# Design review: a nanobody against fatty acid-binding protein homolog 1

The target is fatty acid-binding protein homolog 1 from Echinococcus granulosus.

Target sequence: MEAFLGTWKMEKSEGFDKIMERLGVDFVTRKMGNLVKPNLIVTDLGGGKYKMRSESTFKTTECSFKLGEKFKEVTPDSREVASLITVENGVMKHEQDDKTKVTYIERVVEGNELKATVKVDEVVCVRTYSKVA

Starting nanobody, numbered sequentially along the chain: AVQLQASGGGFVQPGGSLRLSCAASGFTVDTFIMGWFRQAPGKEREFVSAIFPIRGGTYYADSVKGRFTISRDNSKNTVYLQMNSLRAEDTATYYCAAVNPGTIRYRTGGYWGQGTQVTVSS

Predicted starting complex, target first:
Amino acid sequence: MEAFLGTWKMEKSEGFDKIMERLGVDFVTRKMGNLVKPNLIVTDLGGGKYKMRSESTFKTTECSFKLGEKFKEVTPDSREVASLITVENGVMKHEQDDKTKVTYIERVVEGNELKATVKVDEVVCVRTYSKVA
Amino acid sequence: AVQLQASGGGFVQPGGSLRLSCAASGFTVDTFIMGWFRQAPGKEREFVSAIFPIRGGTYYADSVKGRFTISRDNSKNTVYLQMNSLRAEDTATYYCAAVNPGTIRYRTGGYWGQGTQVTVSS
């Protein structure tokens, strides 16, 4: 988890519209929602608990979790999902189960870059972040 | 009931200007994400412009940036699209759209108004 802590500015997002479409988000909401690039903030809360926050000028979401323990999460597209986060060999694996589809997110940090790969069925989105100070 | 009424379309020569209006009822335009989309015959609908609730800013498709301006007048509960330097490629049906960010839930849809036709031709 140490490598993932901090504030990450989203630099690039490729394929997120298709992920939202696969998840059933309507055309208007997808096109308007893709106009913003939220920051990702990962915080150590102590006691093995962490917070992950998606922050933009228009919408902020957050969740708190312990590694390996299932928790409830509200996604930025307002789905309530059952989530699980683990870290294996430097890869953060994040699953979101909305009872019809499972979204798989893998996050890897290399230097000052965080790469998030989001997958639903065969649809893939890659998001790239840079560390802010 | 949410209703959107788009108007202000018409025929205009290349280089001309038009102002589209979207009068809203059932909600206040400063609480929703408001936007304009367009669809030319035989083409898919495409994003034109959006204005977000307070401090969320305005957004434009690259093809219209610098020529089109979105704004809202809260006293008239209306959103405008000022279209300058119009080109033949801007010919399309223009649709006003709205999304409620505060009540969007799983698979919640956005709202569409009736379209208004814009034709740019000599």

All structures and effects on binding here are computed, so they are plausible estimates and not measurements.

## CDR3 and its neighbouring loops

The first variant combines A97M and V99S in CDR3. The binder's Ala97 rests against target Val28, while its Val99 covers target Val28, Thr29 and Met32. The prediction flags this pair as probably looser than the starting design. Met97 reaches target Val28 and Met32, but Ser99 only grazes them, and binder Gly110 loses its backbone hydrogen bond to target Asp26. Serine may cover this greasy helix poorly, or methionine may crowd it. Neither is kept.

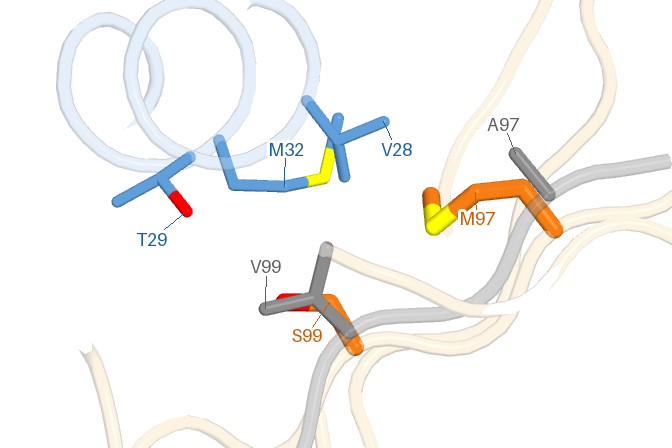
A97M and V99S beside target Val28, Thr29 and Met32, with old side chains gray, new ones orange and target residues blue. Throughout, dashed lines are the polar contacts of just the one model drawn; the text follows the consensus of the predictions, so the two can differ.

I104G removes a CDR3 side chain that skims target Thr29, Asp77 and Ser78. For this binder, the replacement is predicted to help binding. Gly104 merely brushes target Val74, but binder Thr108 gains hydrogen bonds to target Lys59 and Ser78, and binder Phe52 reaches target Thr57. Glycine's small size and flexibility probably let the loop settle better. I104G is carried forward.

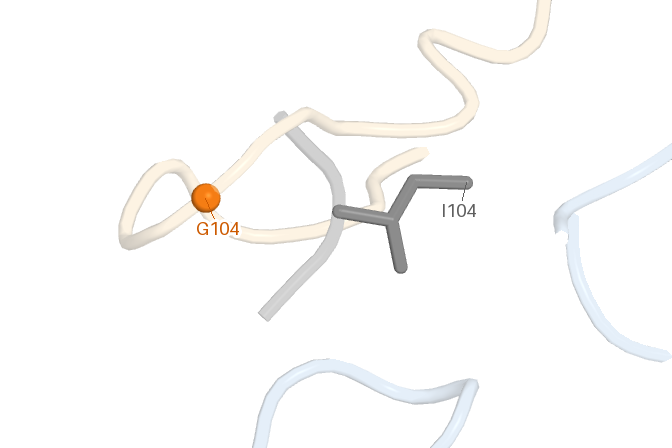
I104G, with the old binder laid onto the new pose and no target residue near enough to draw.

Next come P53R in CDR2 and P101V and T108A in CDR3. Pro53 has no lasting contact, Pro101 bonds through its backbone to target Lys59, and Thr108 touches target Phe58 and hydrogen-bonds to Lys59 and Ser78. Against the target, this form is expected to perform better than the best design so far. Arg53 bonds to the backbone of target Phe58, and Val101 lies against that residue while keeping the Lys59 bond. Ala108 gives up the threonine's bonds. A fuller grip on Phe58 may outweigh that loss, though no replacement is isolated. All three are kept.

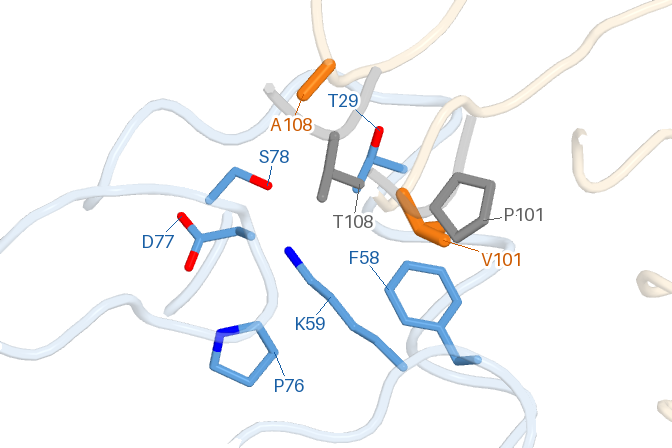
T108A and P101V among target Thr29, Phe58, Lys59, Pro76, Asp77 and Ser78.

D30S changes a CDR1 residue with no steady partner, and G109K a CDR3 residue at the fringe of target Asp26 and Thr29. With these, the binder ends up binding slightly better in the prediction. Neither new side chain adds a contact, but binder Arg107 gains a salt bridge to target Asp77 and a hydrogen bond to the backbone of target Leu23. The bond to target Lys59 passes from binder Val101 to Gly102. A more positive binder may suit the target's nearby aspartates. Both replacements are carried forward.

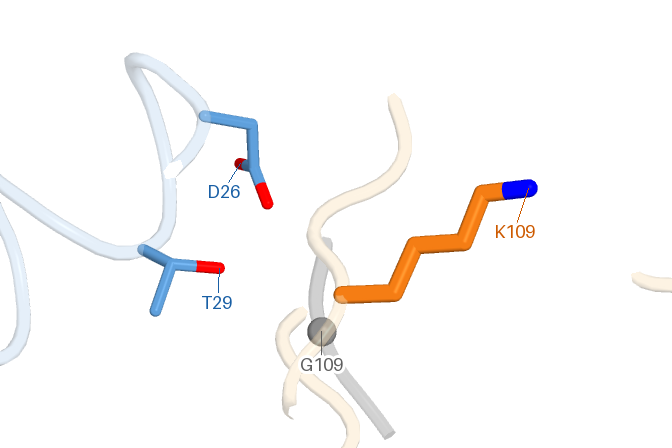
G109K beside target Asp26 and Thr29.

## The face against the target's Val28 helix

A97I, T103L and G110Y all fall in CDR3. Ala97 touches target Val28, Thr103 skirts target Lys59 and Ser78, and the Gly110 backbone bonds to target Asp26 and Thr29. Introduced into this binder, the set is a predicted setback. Ile97 and Tyr110 both meet target Val28 and Leu103 stays peripheral, but position 110 loses its bonds and binder Val99 leaves target Val28 and Thr29. The extra bulk probably disturbs a close fit against the helix, and the set is dropped.

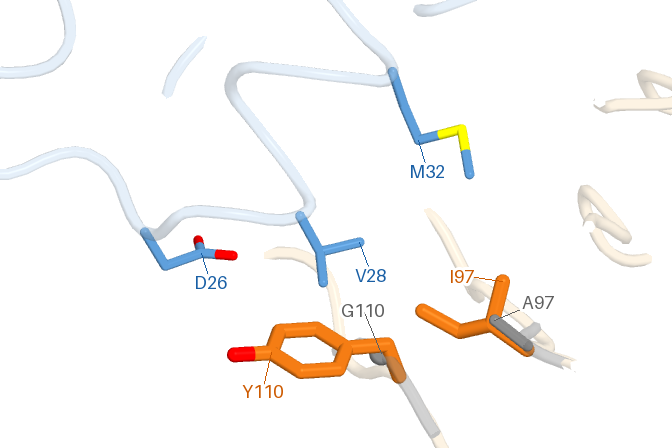
G110Y and A97I near target Asp26, Val28 and Met32, with the old binder laid onto the new pose.

Another variant joins A50W and Y59F in CDR2 with V101N. Ala50 touches target Met32, Tyr59 lies on target Leu35 and bonds to Thr57, and Val101 contacts target Phe58 and Ser78. It is flagged as probably far looser than the best design so far, and is set aside on that prediction. Trp50 spans target Val28, Met32 and Leu35, but binder Phe37 loses Met32 and binder Phe52 loses Leu35. Phe59 lacks the hydroxyl that bonded to Thr57, while Asn101 stays on Phe58. The tryptophan plausibly wins its contacts by displacing its neighbours.

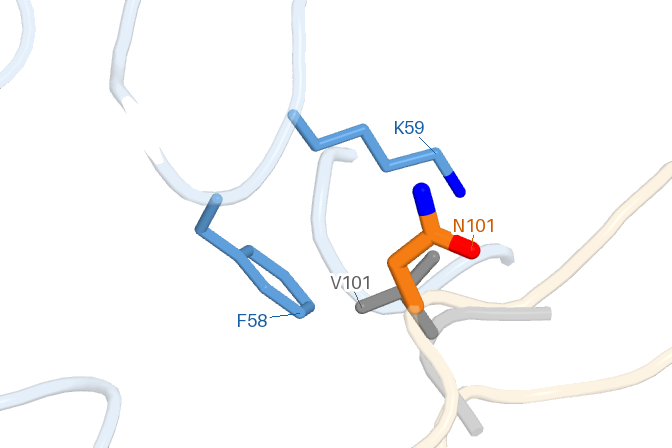
V101N beside target Phe58 and Lys59.

## Around the target's Thr57 to Lys59 loop

T103D alone puts an acid where threonine lightly meets target Lys59 and Ser78. For this binder, it is modelled as binding-neutral. Asp103 adds a backbone hydrogen bond to Ser78 but no salt bridge to Lys59, suggesting that its side chain contributes little. Thr103 stays.

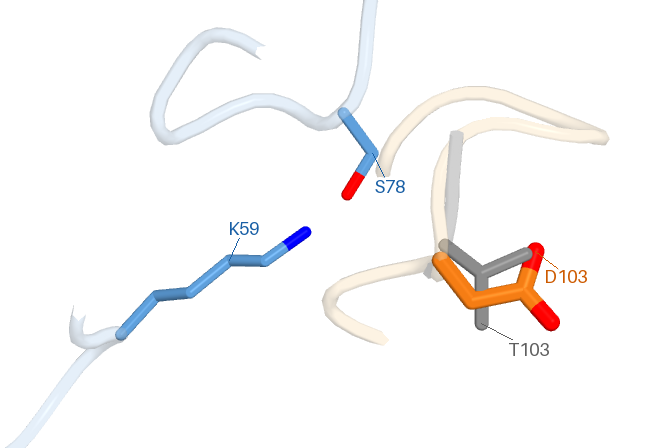
T103D beside target Lys59 and Ser78.

T103D then appears with R53P and G57A in CDR2. Arg53 bonds to the backbone of target Phe58, and binder Gly57 has no regular contact. Against the target, this form is computed to perform worse than the best design so far. Ala57 meets target Thr57 and Asp103 again bonds to target Ser78, but Pro53 cannot donate a hydrogen bond, and binder Val99 also loses Phe58. Since T103D alone is neutral, the CDR2 replacements are the likelier cause. None is kept.

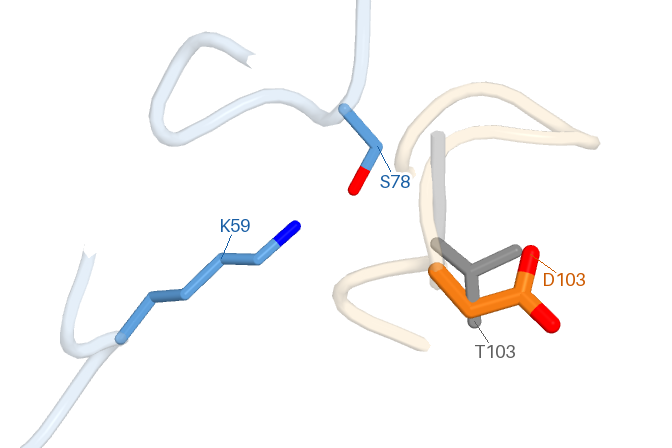
T103D in the combined variant, with target Lys59 and Ser78.

F52S removes a CDR2 ring that spans target Leu35, Val36, Thr57 and Phe58. With serine there, the binder is expected to end up binding worse. Ser52 still meets Thr57 and Phe58 but no longer reaches Leu35 or Val36. A large hydrophobic side chain apparently serves to bridge the target's helix and loop, so Phe52 stays.

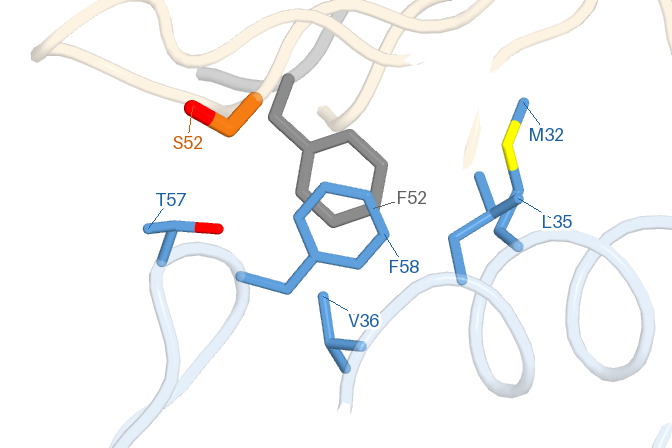
F52S among target Met32, Leu35, Val36, Thr57 and Phe58.

M34W in CDR1 comes with R53Q and G56Q in CDR2. Met34 and Gly56 only graze target Met32 and Thr57 respectively, while Arg53 holds the backbone of target Phe58. Introduced together, they are a large setback for predicted binding. Trp34 remains marginal, neither glutamine finds a stable partner, and binder Val99 and Val101 both leave Phe58. Position 34 usually faces the nanobody's core, so tryptophan may distort the loops, compounding the lost arginine bond. The variant is dropped.

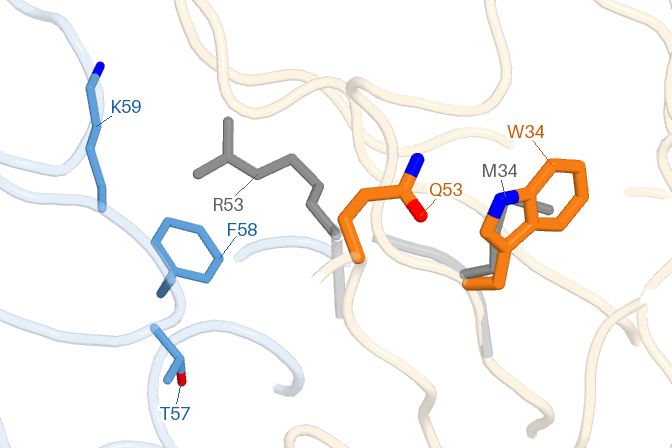
R53Q and M34W with target Thr57, Phe58 and Lys59.

## CDR3 along the target's Asp77 to Glu80 stretch

T103Q is paired with A108N. Thr103 sits at the edge of target Lys59 and Ser78, and Ala108 lies against target Asp77, bonded backbone to backbone. The prediction flags the pair as probably indistinguishable from the best design so far. Gln103 has no lasting contact, and Asn108 bonds to target Lys59, Ser78 and the Pro76 backbone, but binder Arg107 loses its links to target Leu23 and Asp77. This looks like an even trade of polar contacts, and it is not adopted.

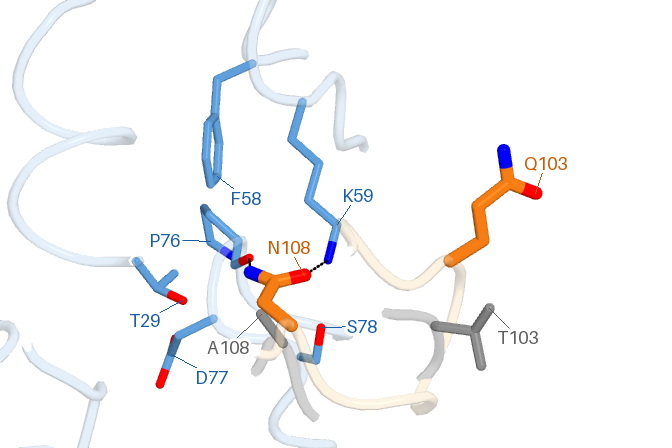
A108N and T103Q among target Thr29, Phe58, Lys59, Pro76, Asp77 and Ser78.

T103Y and G104M enlarge adjacent residues, Thr103 skimming target Lys59 and Ser78, and Gly104 target Val74, Ser78 and Glu80. For this binder, the pair is predicted to hinder binding. The new side chains make the same faint contacts, which leaves the result unexplained, although a loop that prefers glycine at 104 would also fit I104G. Neither is kept.

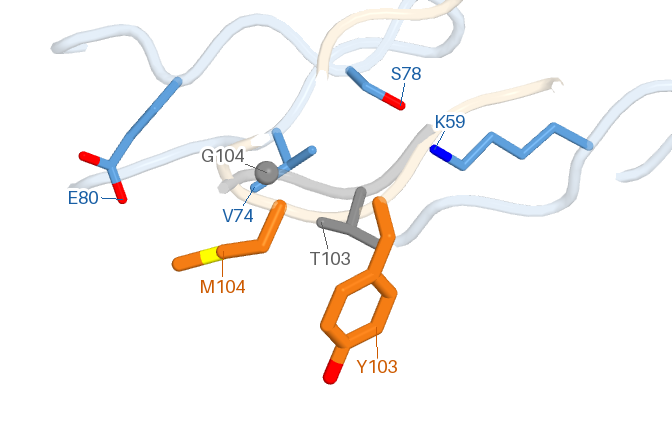
G104M and T103Y near target Lys59, Val74, Ser78 and Glu80.

N100D and Y106E add acids to CDR3, where Asn100 has no steady partner and Tyr106 brushes target Ser78. Against the target, this form is modelled on a par with the best design so far. The Glu106 backbone bonds to Ser78 and binder Arg105 forms a salt bridge with target Glu80, but binder Ala97 and Val99 lose target Val28 and Phe58 respectively. Gains and losses seem to cancel, and the design stays unchanged.

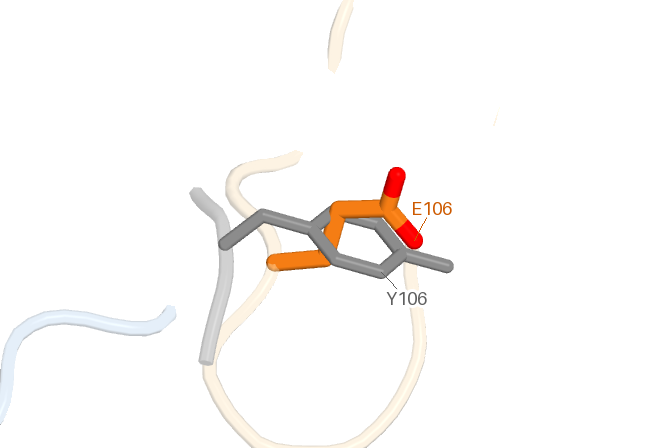
Y106E, with no target residue near enough to draw.

## CDR1, CDR2 and the rim

R53K and R55G replace two CDR2 arginines, the first bonded to the backbone of target Phe58 and the second without a regular contact. Introduced into this binder, they are an expected setback. Lys53 and Gly55 only graze that target loop, and binder Ala108 loses target Asp77. Charge alone may not substitute for arginine's reach and bonding geometry, though glycine could also loosen CDR2. Both arginines stay.

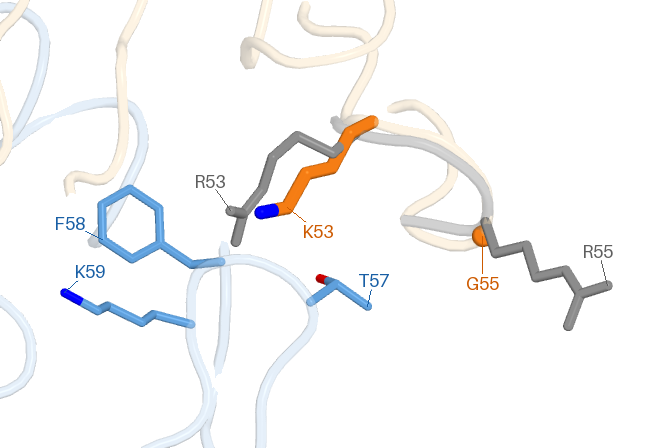
R53K and R55G near target Thr57, Phe58 and Lys59.

I54S, R105K and Y106E alter the rim, where Ile54 and Arg105 lack stable contacts and Tyr106 just reaches target Ser78. As for this set, the binder is predicted to end up binding about as well as before. The new residues are equally detached, which probably explains why. They are not carried forward.

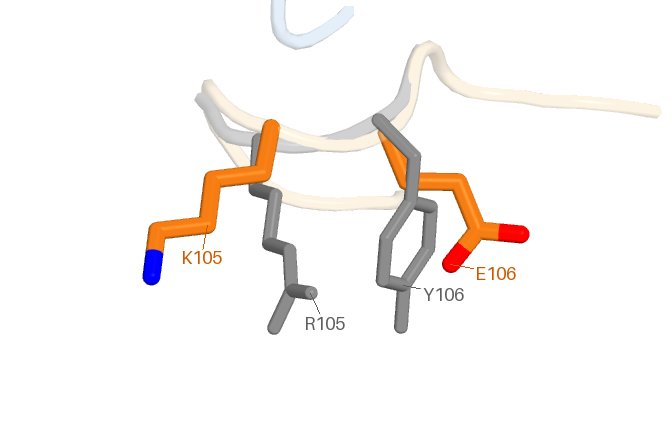
Y106E and R105K, with no target residue near enough to draw.

I33N in CDR1 accompanies Y106E. Ile33 rests on target Met32 and Phe58, while Tyr106 skims target Ser78. The computed result flags the pair as probably no different from the best design so far. Glu106 stays marginal. Asn33 gives up Met32 but bonds to the Phe58 backbone as binder Arg53 lets go of it, and binder Ile54 gains a backbone bond with target Thr57. The target loop appears to accept alternative partners. Neither replacement is adopted.

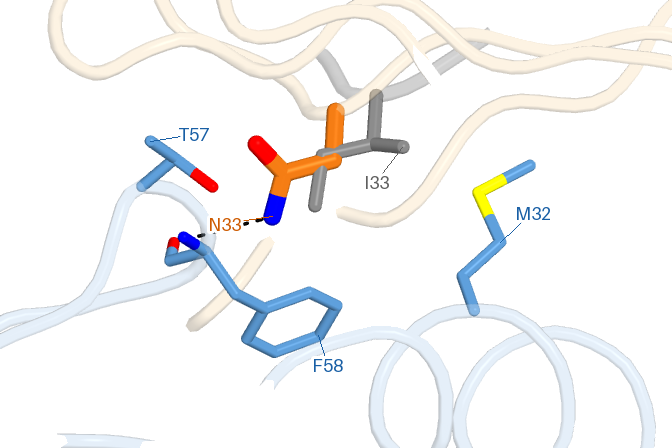
I33N beside target Met32, Thr57 and Phe58.

## The whole interface

The best design overall carries D30S, P53R, P101V, I104G, T108A and G109K. It is predicted to bind far better than the start, with a confidently modelled interface.

Final sequence: AVQLQASGGGFVQPGGSLRLSCAASGFTVSTFIMGWFRQAPGKEREFVSAIFRIRGGTYYADSVKGRFTISRDNSKNTVYLQMNSLRAEDTATYYCAAVNVGTGRYRAKGYWGQGTQVTVSS

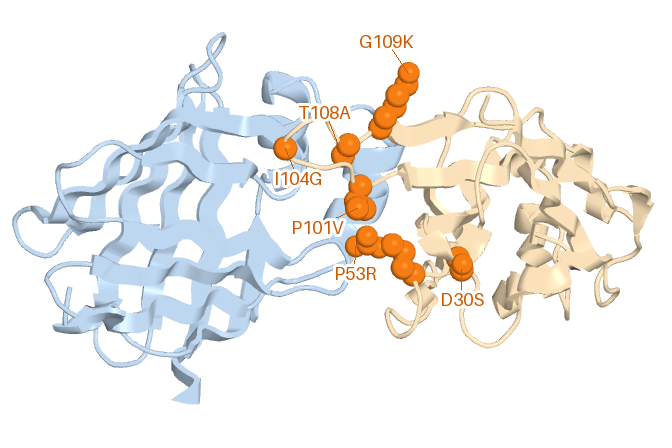
The final complex, with the target pale blue, the binder pale orange and side chains that differ from the start as orange spheres.

The predictions favor hydrophobic cover for the target's Phe27, Val28, Met32 and Leu35, supplied by binder Phe37, Phe47, Tyr59, Val99 and Trp112, with small residues at 50, 97 and 110. Around target Phe58, they favor an aromatic ring at binder position 52, valine at 101 and a hydrogen-bond donor for the target backbone, here Arg53. CDR3 does best with glycine at 104, and its Arg107 and Ala108 engage target Asp77, although other polar contacts can stand in.

Binder positions 54, 100, 103, 105 and 106 tolerate polar replacements without predicted gain. The predictions argue most directly against serine at 52 and bulk at 104. On the evidence of combined replacements only, they also discourage large side chains at 34, 50, 97 and 110, serine at 99, and giving up Arg53.